The target was a putative glycosyl transferase from Enterobacteriaceae.

Target sequence: MKILVYGINYSPELTGIGKYTGEMVEWMARQGHEVRVITAPPYYPEWQVGVNYSSWRYRREEGDATVWRCPLYVPKQPSTLKRLMHLGSFALSSFFPLMAQRRWKPDRIIGVVPTLFCTPGCAC

Starting minibinder: EEPRYLLYFLYRRIGDYRIFEFRLYRRNDDGEYELIMMLLVYERPSRDYSAIEDILRWLFRSAGGSEEEFRRFLRYLLRQAA

Computed backbone of the complex, before any changes:
């Protein structure tokens, strides 16, 4: 089955939602599903983008799943307003890769919260 | 005595899509349950529940749940989505 996972936090984050999402995707791939992930570079919990990643470039990675990393605002000292800007920046940058998945026609879309409000418009 | 994990499920339809919502809570050291993952699964209506079953199985394996607990919950979930 074609499964699109959409979430701001993902592997290789070692704690929180990013850790669990990475484990879920690995599991789904082992069950024989074709999985694509739209996410951000790893930044949590340090609020600093990982050493070999960029906060300002798109990147595609291959592995258990095909992963798109989208640029976003990563504040060093998050506040309520900065967290909204952080989430909004990801929502905007992920729009193009998310819309491009319409041609892939995923059978299921999994949104991992907290992520953008947008959801079923790109599902087939 | 008290379970370490709680799994909450909500099913709804919006337009032509079915939405399966899963919330997984874990009991922390203070005895309070905290939300560790929330998933929203979107699909068009179909009789193919294989992806939902795989997600639910992963949630139960992550929580240390038994195969029988998983199957009871799966049956409940399928009745709600019917």
């Amino acid at each position: 089955m074609k499964i699109l996972v959409y979430g701001i936090n993902y592997s290789p984050e070692l704690t929180g939602i990013g850790k669990y999402t990475g484990e879920m995707v690995e599991w789904m791939a082992r069950q024989g599903h074709e999985v694509r992930v739209i996410t951000a570079p790893p930044y949590y919990p340090e609020w600093q983008v990982g050493v070999n990643y960029s906060s300002w470039r798109y990147r595609r990675e291959e592995g258990d799943a095909t992963v798109w990393r989208c640029p976003l605002y990563v504040p060093k000292q998050p506040s309520t307003l900065k967290r909204l800007m952080h989430l909004g920046s990801f929502a905007l940058s992920s729009f193009f890769p998310l819309m491009a998945q319409r041609r892939w026609k995923p059978d299921r879309i999994i949104g991992v919260v907290p992520t953008l409000f947008c959801t079923p418009g790109c599902a087939c | 005595e008290e379970p370490r994990y709680l799994l909450y499920f909500l099913y709804r339809r919006i337009g032509d899509y079915r939405i399966f919502e899963f919330r997984l809570y874990r009991r922390n050291d203070d005895g309070e349950y905290e939300l560790i993952m929330m998933l929203l699964v979107y699909e068009r209506p179909s009789r193919d529940y294989s992806a939902i079953e795989d997600i639910l199985r992963w949630l139960f394996r992550s929580a240390g749940g038994s195969e029988e607990e998983f199957r009871r919950f799966l049956r409940y979930l399928l009745r709600q989505a019917a």

Every structure and every shift in binding here was computed, and none was measured.

## Candidate 1: V41I

We began with V41I, on the binder's third strand, where Val41 rested against the target's Ile110. As long as this change was included, the binder was predicted to underperform the starting design. Isoleucine touched the same partner, so its extra carbon probably added bulk where valine already fitted. The start remained the best design so far.

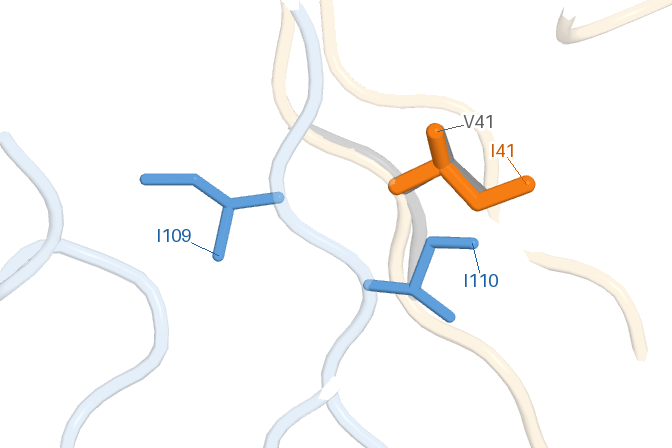
V41I beside target Ile109 and Ile110, with the old side chain gray, the new one orange and target residues blue. Dashes in these pictures mark polar contacts in a single prediction; the text counts only contacts that most of the models share.

## Candidate 2: M37F

On the same strand, M37F replaced a methionine lying against target Tyr20 and Thr21. Under this variant, the predicted interaction was strongly favoured. Phe37 kept those partners and also reached target Ile17 and Val112, although binder Leu39 lost touch with target Met24 and Val112. A broad, rigid ring likely filled this largely hydrophobic patch better than a flexible chain. M37F was carried forward.

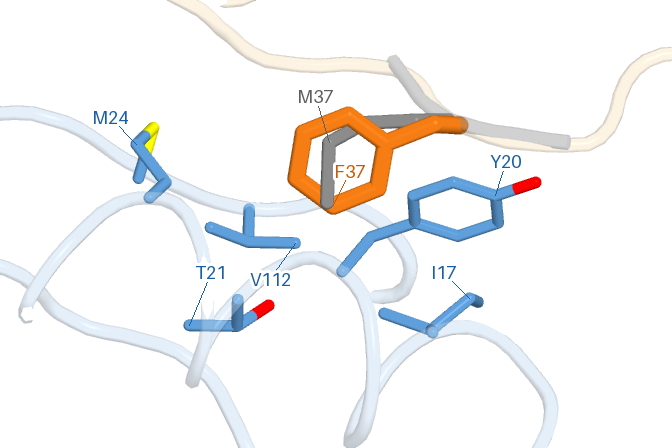
M37F among target Ile17, Tyr20, Thr21, Met24 and Val112.

## Candidate 3: I14E

I14E put a negative charge on the first strand, where Ile14 had no lasting contact with the target. The direction for predicted binding, relative to the M37F design, was upward. Glutamate found no regular partner either, so the contacts did not explain the gain. The best design so far now carried M37F/I14E.

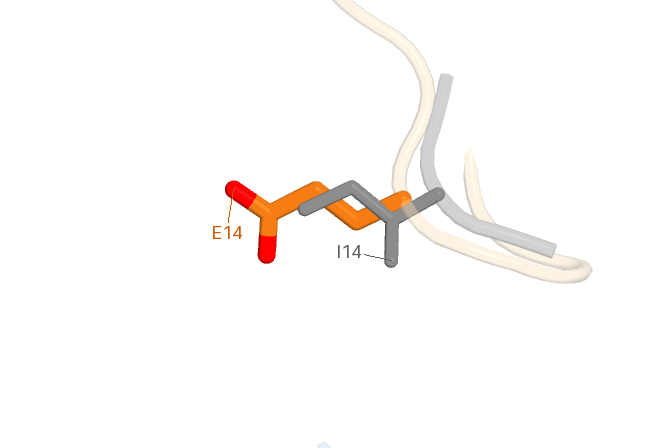
I14E, with no target residue near enough to be drawn.

## Candidate 4: E43L

Back on the third strand, E43L replaced a glutamate that lay along target Arg108 and formed a salt bridge with it. With E43L, the modelled complex seemed far more loosely bound. Leucine still touched the arginine but could not pair with its charge, which was probably the main cost. Binder Tyr17 also lost contact with target Cys124, and binder Asp54 with target Met28. Glu43 stayed.

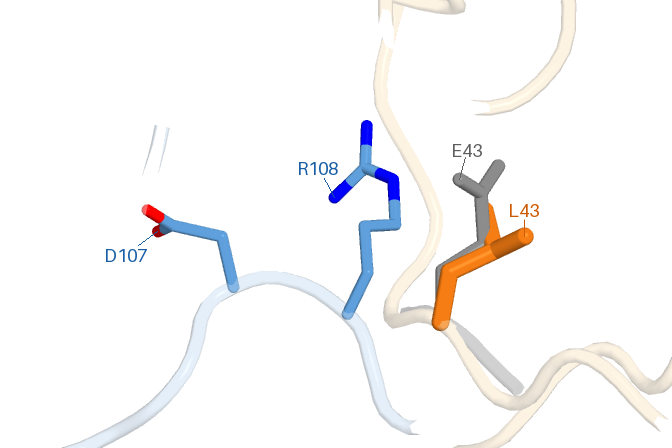
E43L beside target Asp107 and Arg108.

## Candidate 5: Y42H/A51G

Y42H/A51G altered the third strand and first helix together. Tyr42 shared a backbone hydrogen bond with target Ile109 and leaned on that residue and Pro120, while the binder's Ala51 met target Met1. As long as this pair was included, the binder was expected to fall far short of the best design so far. It could no longer be placed reliably on the target. A smaller, more polar ring might have weakened the packing, or glycine might have loosened the helix, but the effects could not be separated. Neither change was kept.

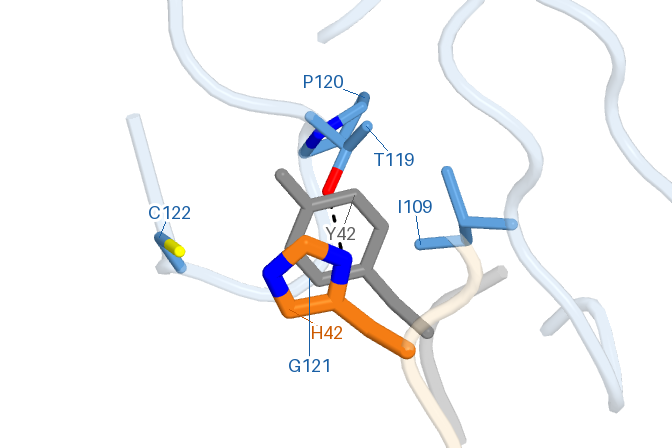
Y42H near target Ile109, Thr119, Pro120, Gly121 and Cys122.

## Candidate 6: I55Y

In the first helix, I55Y replaced an isoleucine nestled against target Met28 and Ile110. Under this variant, computed binding was heavily disfavoured, and no trustworthy bound arrangement emerged. The likely reading was that this hydrophobic spot suited the size and shape of isoleucine, which a long ring tipped with a hydroxyl could not reproduce. Ile55 was retained.

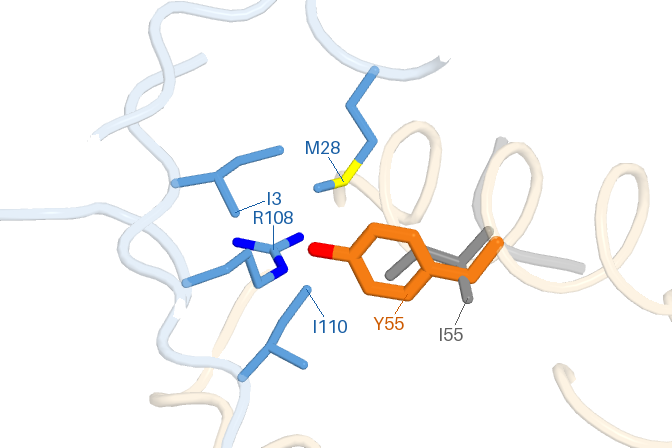
I55Y among target Ile3, Met28, Arg108 and Ile110.

## Candidate 7: F37A

F37A left a methyl group in place of the side chain spanning target Ile17, Tyr20, Thr21 and Val112. In summary, predicted binding went sharply downward, and the binder's placement became uncertain. Taken with the earlier methionine, this suggested that the patch rewarded a large hydrophobic surface, which alanine could not supply. Phenylalanine remained.

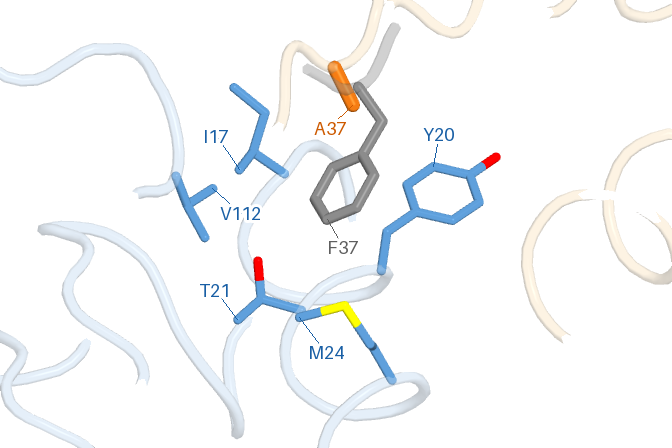
F37A with target Ile17, Tyr20, Thr21, Met24 and Val112.

## Candidate 8: D48P

D48P took us to the loop before the first helix. There Asp48 touched target Met1, and its backbone formed a hydrogen bond to target Arg108. With D48P, the predicted complex seemed much more loosely bound, its geometry too doubtful to read contacts from. Proline restricts the backbone and lacks an amide hydrogen, so it may have distorted the loop's approach to the arginine. The change was dropped.

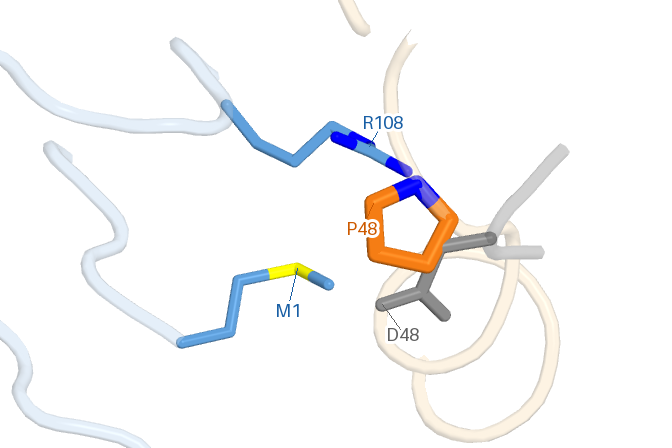
D48P next to target Met1 and Arg108.

## Candidate 9: W58L

W58L replaced a tryptophan in the first helix that stretched across Tyr20, Glu23, Met24 and Trp27 of a target helix. As long as leucine stood there, the binder was predicted to trail the best design so far by a wide margin. No dependable docking was found. Leucine is hydrophobic and comfortable in helices, so the missing ingredient was probably the wide, flat indole ring. Trp58 stayed.

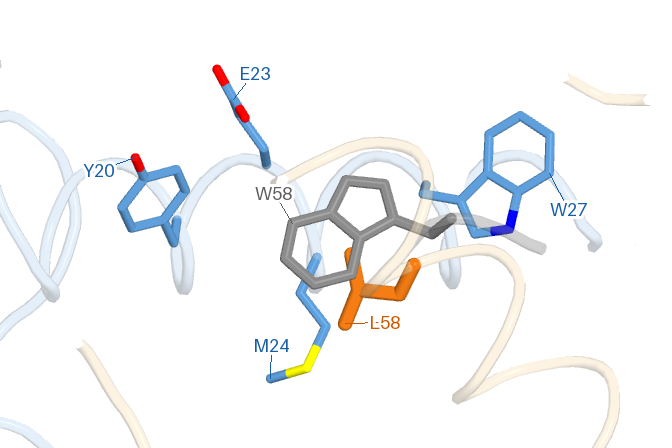
W58L facing target Tyr20, Glu23, Met24 and Trp27.

## Candidate 10: R57L

Next door, R57L exchanged an arginine that rested on target Trp27. Under this variant, the modelled interaction was disfavoured. Leucine still reached Trp27, so the contacts alone gave no clear reason. Arginine's positive charge may have suited the aromatic ring, or the surrounding water, better than a purely oily group did. The arginine was kept.

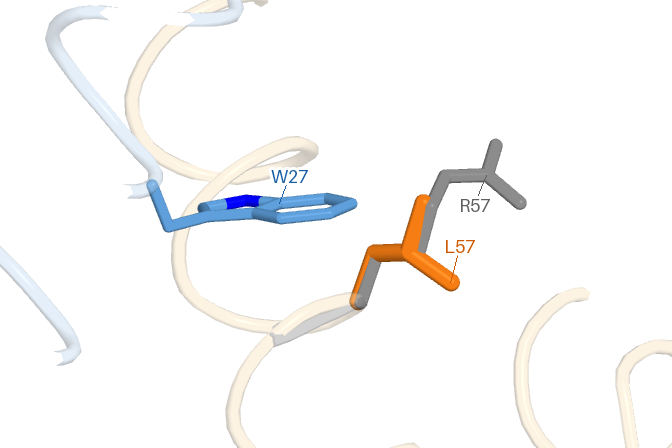
R57L alongside target Trp27.

## Candidate 11: Y42M/A51M

Y42M/A51M put methionine in place of both the tyrosine adjoining target Ile109 and Pro120 and the alanine adjoining target Met1. The direction for computed binding was steeply downward, with no credible placement of the binder. Losing the ring or crowding the helix's contact face could each have been responsible. As with Y42H/A51G, neither position could be blamed alone, and both were left as they had been.

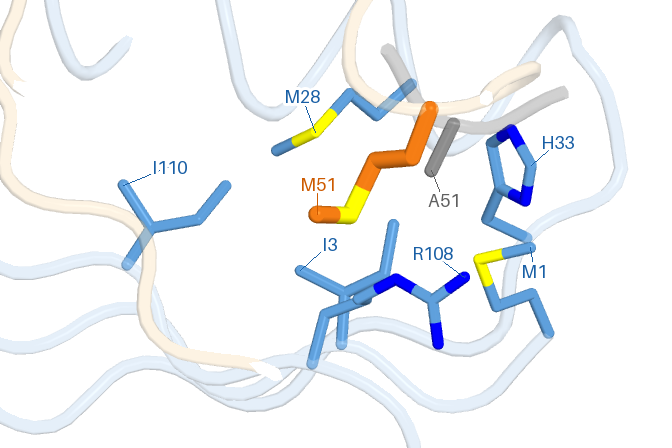
A51M amid target Met1, Ile3, Met28, His33, Arg108 and Ile110.

## Candidate 12: D54S

D54S shortened a residue in the first helix. Asp54 touched target Met28 and Gln31, and it hydrogen-bonded to the target's His33 and, through its own backbone, to Trp27. With D54S, the modelled complex seemed far less tightly bound. Serine preserved the hydrogen bonds but lost the packing on Met28 and Gln31, and binder Ala51 parted from target Met1. Aspartate's reach, and perhaps its charge, apparently mattered too. It stayed in place.

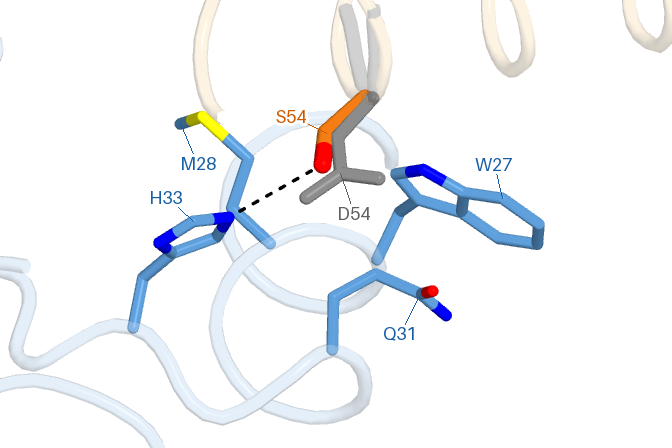
D54S near target Trp27, Met28, Gln31 and His33.

## Candidate 13: I55G

I55G removed the side chain that sat against target Met28 and Ile110. As long as this change was included, the binder was expected to do much worse than the best design so far. Its position on the target was unresolved. Glycine probably left a gap and made the helix less stable. Together with the tyrosine result, this pointed to a need for a medium-sized hydrophobic group, and isoleucine remained.

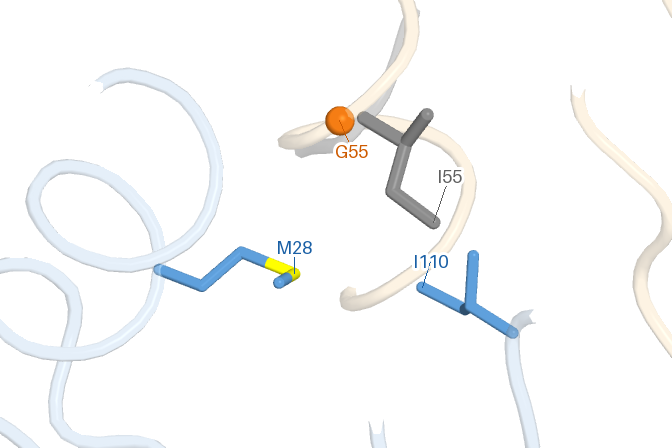
I55G opposite target Met28 and Ile110.

## Candidate 14: V41M

V41M returned to the strand valine touching target Ile110. Under this variant, predicted binding was strongly disfavoured. Methionine reached target Arg108 as well as Ile110, so touching more residues was no guarantee of a better fit. Both larger replacements had now lost ground, suggesting limited room, and methionine also lacked the beta branching that suits a strand. Val41 was retained.

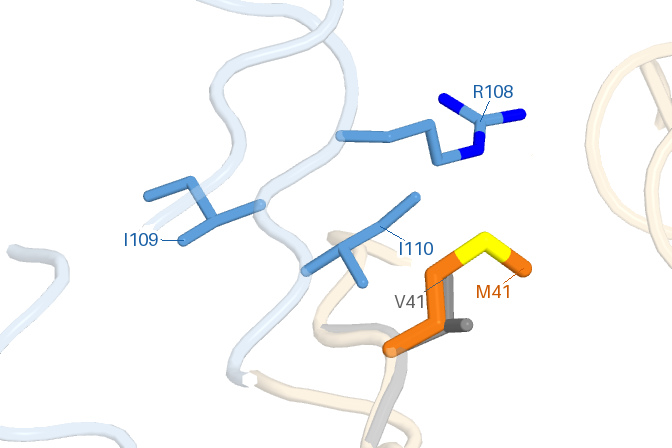
V41M beside target Arg108, Ile109 and Ile110.

## Candidate 15: Y17L/S62I

Y17L/S62I paired a change on the second strand, where Tyr17 touched target Cys124, with one in the first helix, where Ser62 had no consistent target partner. In summary, predicted binding moved upward. Leu17 kept the contact with Cys124, Ile62 reached target Tyr20, and binder Tyr42 gained contacts with target Gly121 and Cys124. New hydrophobic packing on Tyr20 could have helped, as could a smaller residue making room for Tyr42, but neither change was tested alone. Both were carried forward.

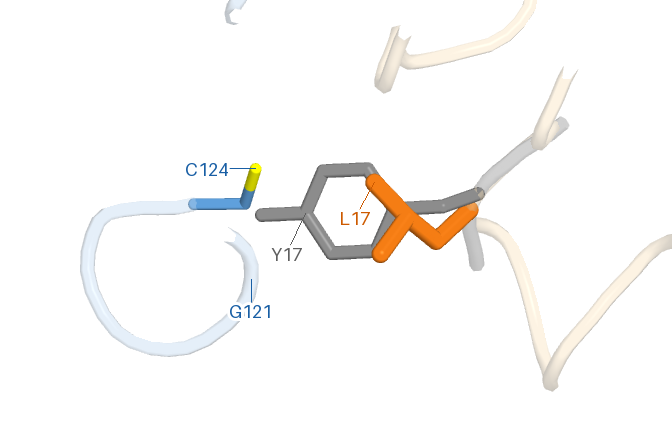
Y17L close to target Gly121 and Cys124.

## Candidate 16: W58R

W58R swapped arginine for the tryptophan covering target Tyr20, Glu23, Met24 and Trp27. With W58R, the computed complex seemed far more loosely bound than that of the best design so far, and it had no reliable arrangement. Arginine might in principle have paired with Glu23, but like leucine it probably could not replace the broad aromatic surface. Tryptophan was kept.

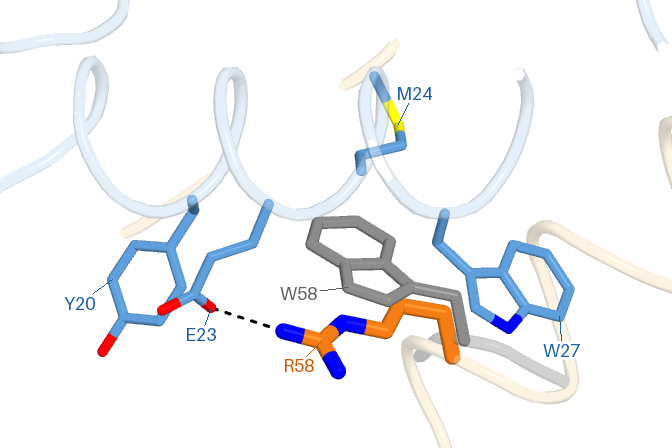
W58R with target Tyr20, Glu23, Met24 and Trp27.

## What the predictions favoured

The best design overall came from candidate 15. It carried I14E/Y17L/M37F/S62I and was predicted to bind far better than the start, through a confidently modelled interface.

Final sequence: EEPRYLLYFLYRREGDLRIFEFRLYRRNDDGEYELIFMLLVYERPSRDYSAIEDILRWLFRIAGGSEEEFRRFLRYLLRQAA

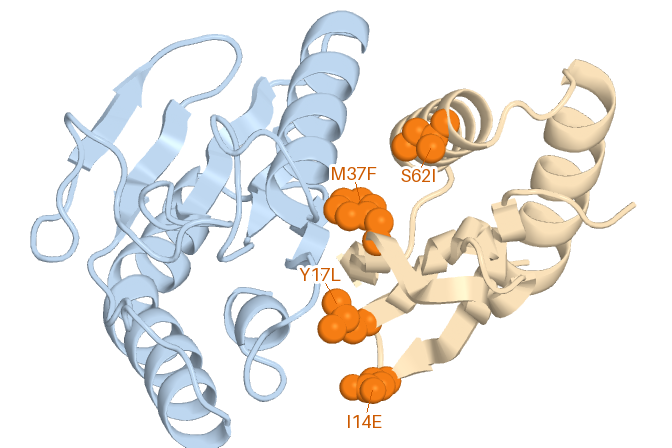
The whole final complex, with the target pale blue, the binder pale orange and side chains that differ from the start as orange spheres.

So what did this target want? The predictions favoured a binder strand pairing its backbone with target Ile109, Gly111 and Val113, together with broad aromatic side chains, Phe37 and Trp58, against the target helix bearing Tyr20. Around target Ile110 they favoured closely fitted, branched hydrophobics, the binder's Val41 and Ile55.

Among the binder's charged residues, they preferred Glu43 and Asp48 by target Arg108, Asp54 by target His33, and Arg57 on target Trp27. Binder Tyr42 with Ala51, and Leu17 with Ile62, were supported only as pairs, while Glu14 helped for no visible reason.

The things to avoid, on these predictions, were removing the aromatic anchors, enlarging Val41 or Ile55, stripping Ile55 to glycine, trading the interface charges for neutral side chains, and putting proline into the loop at position 48.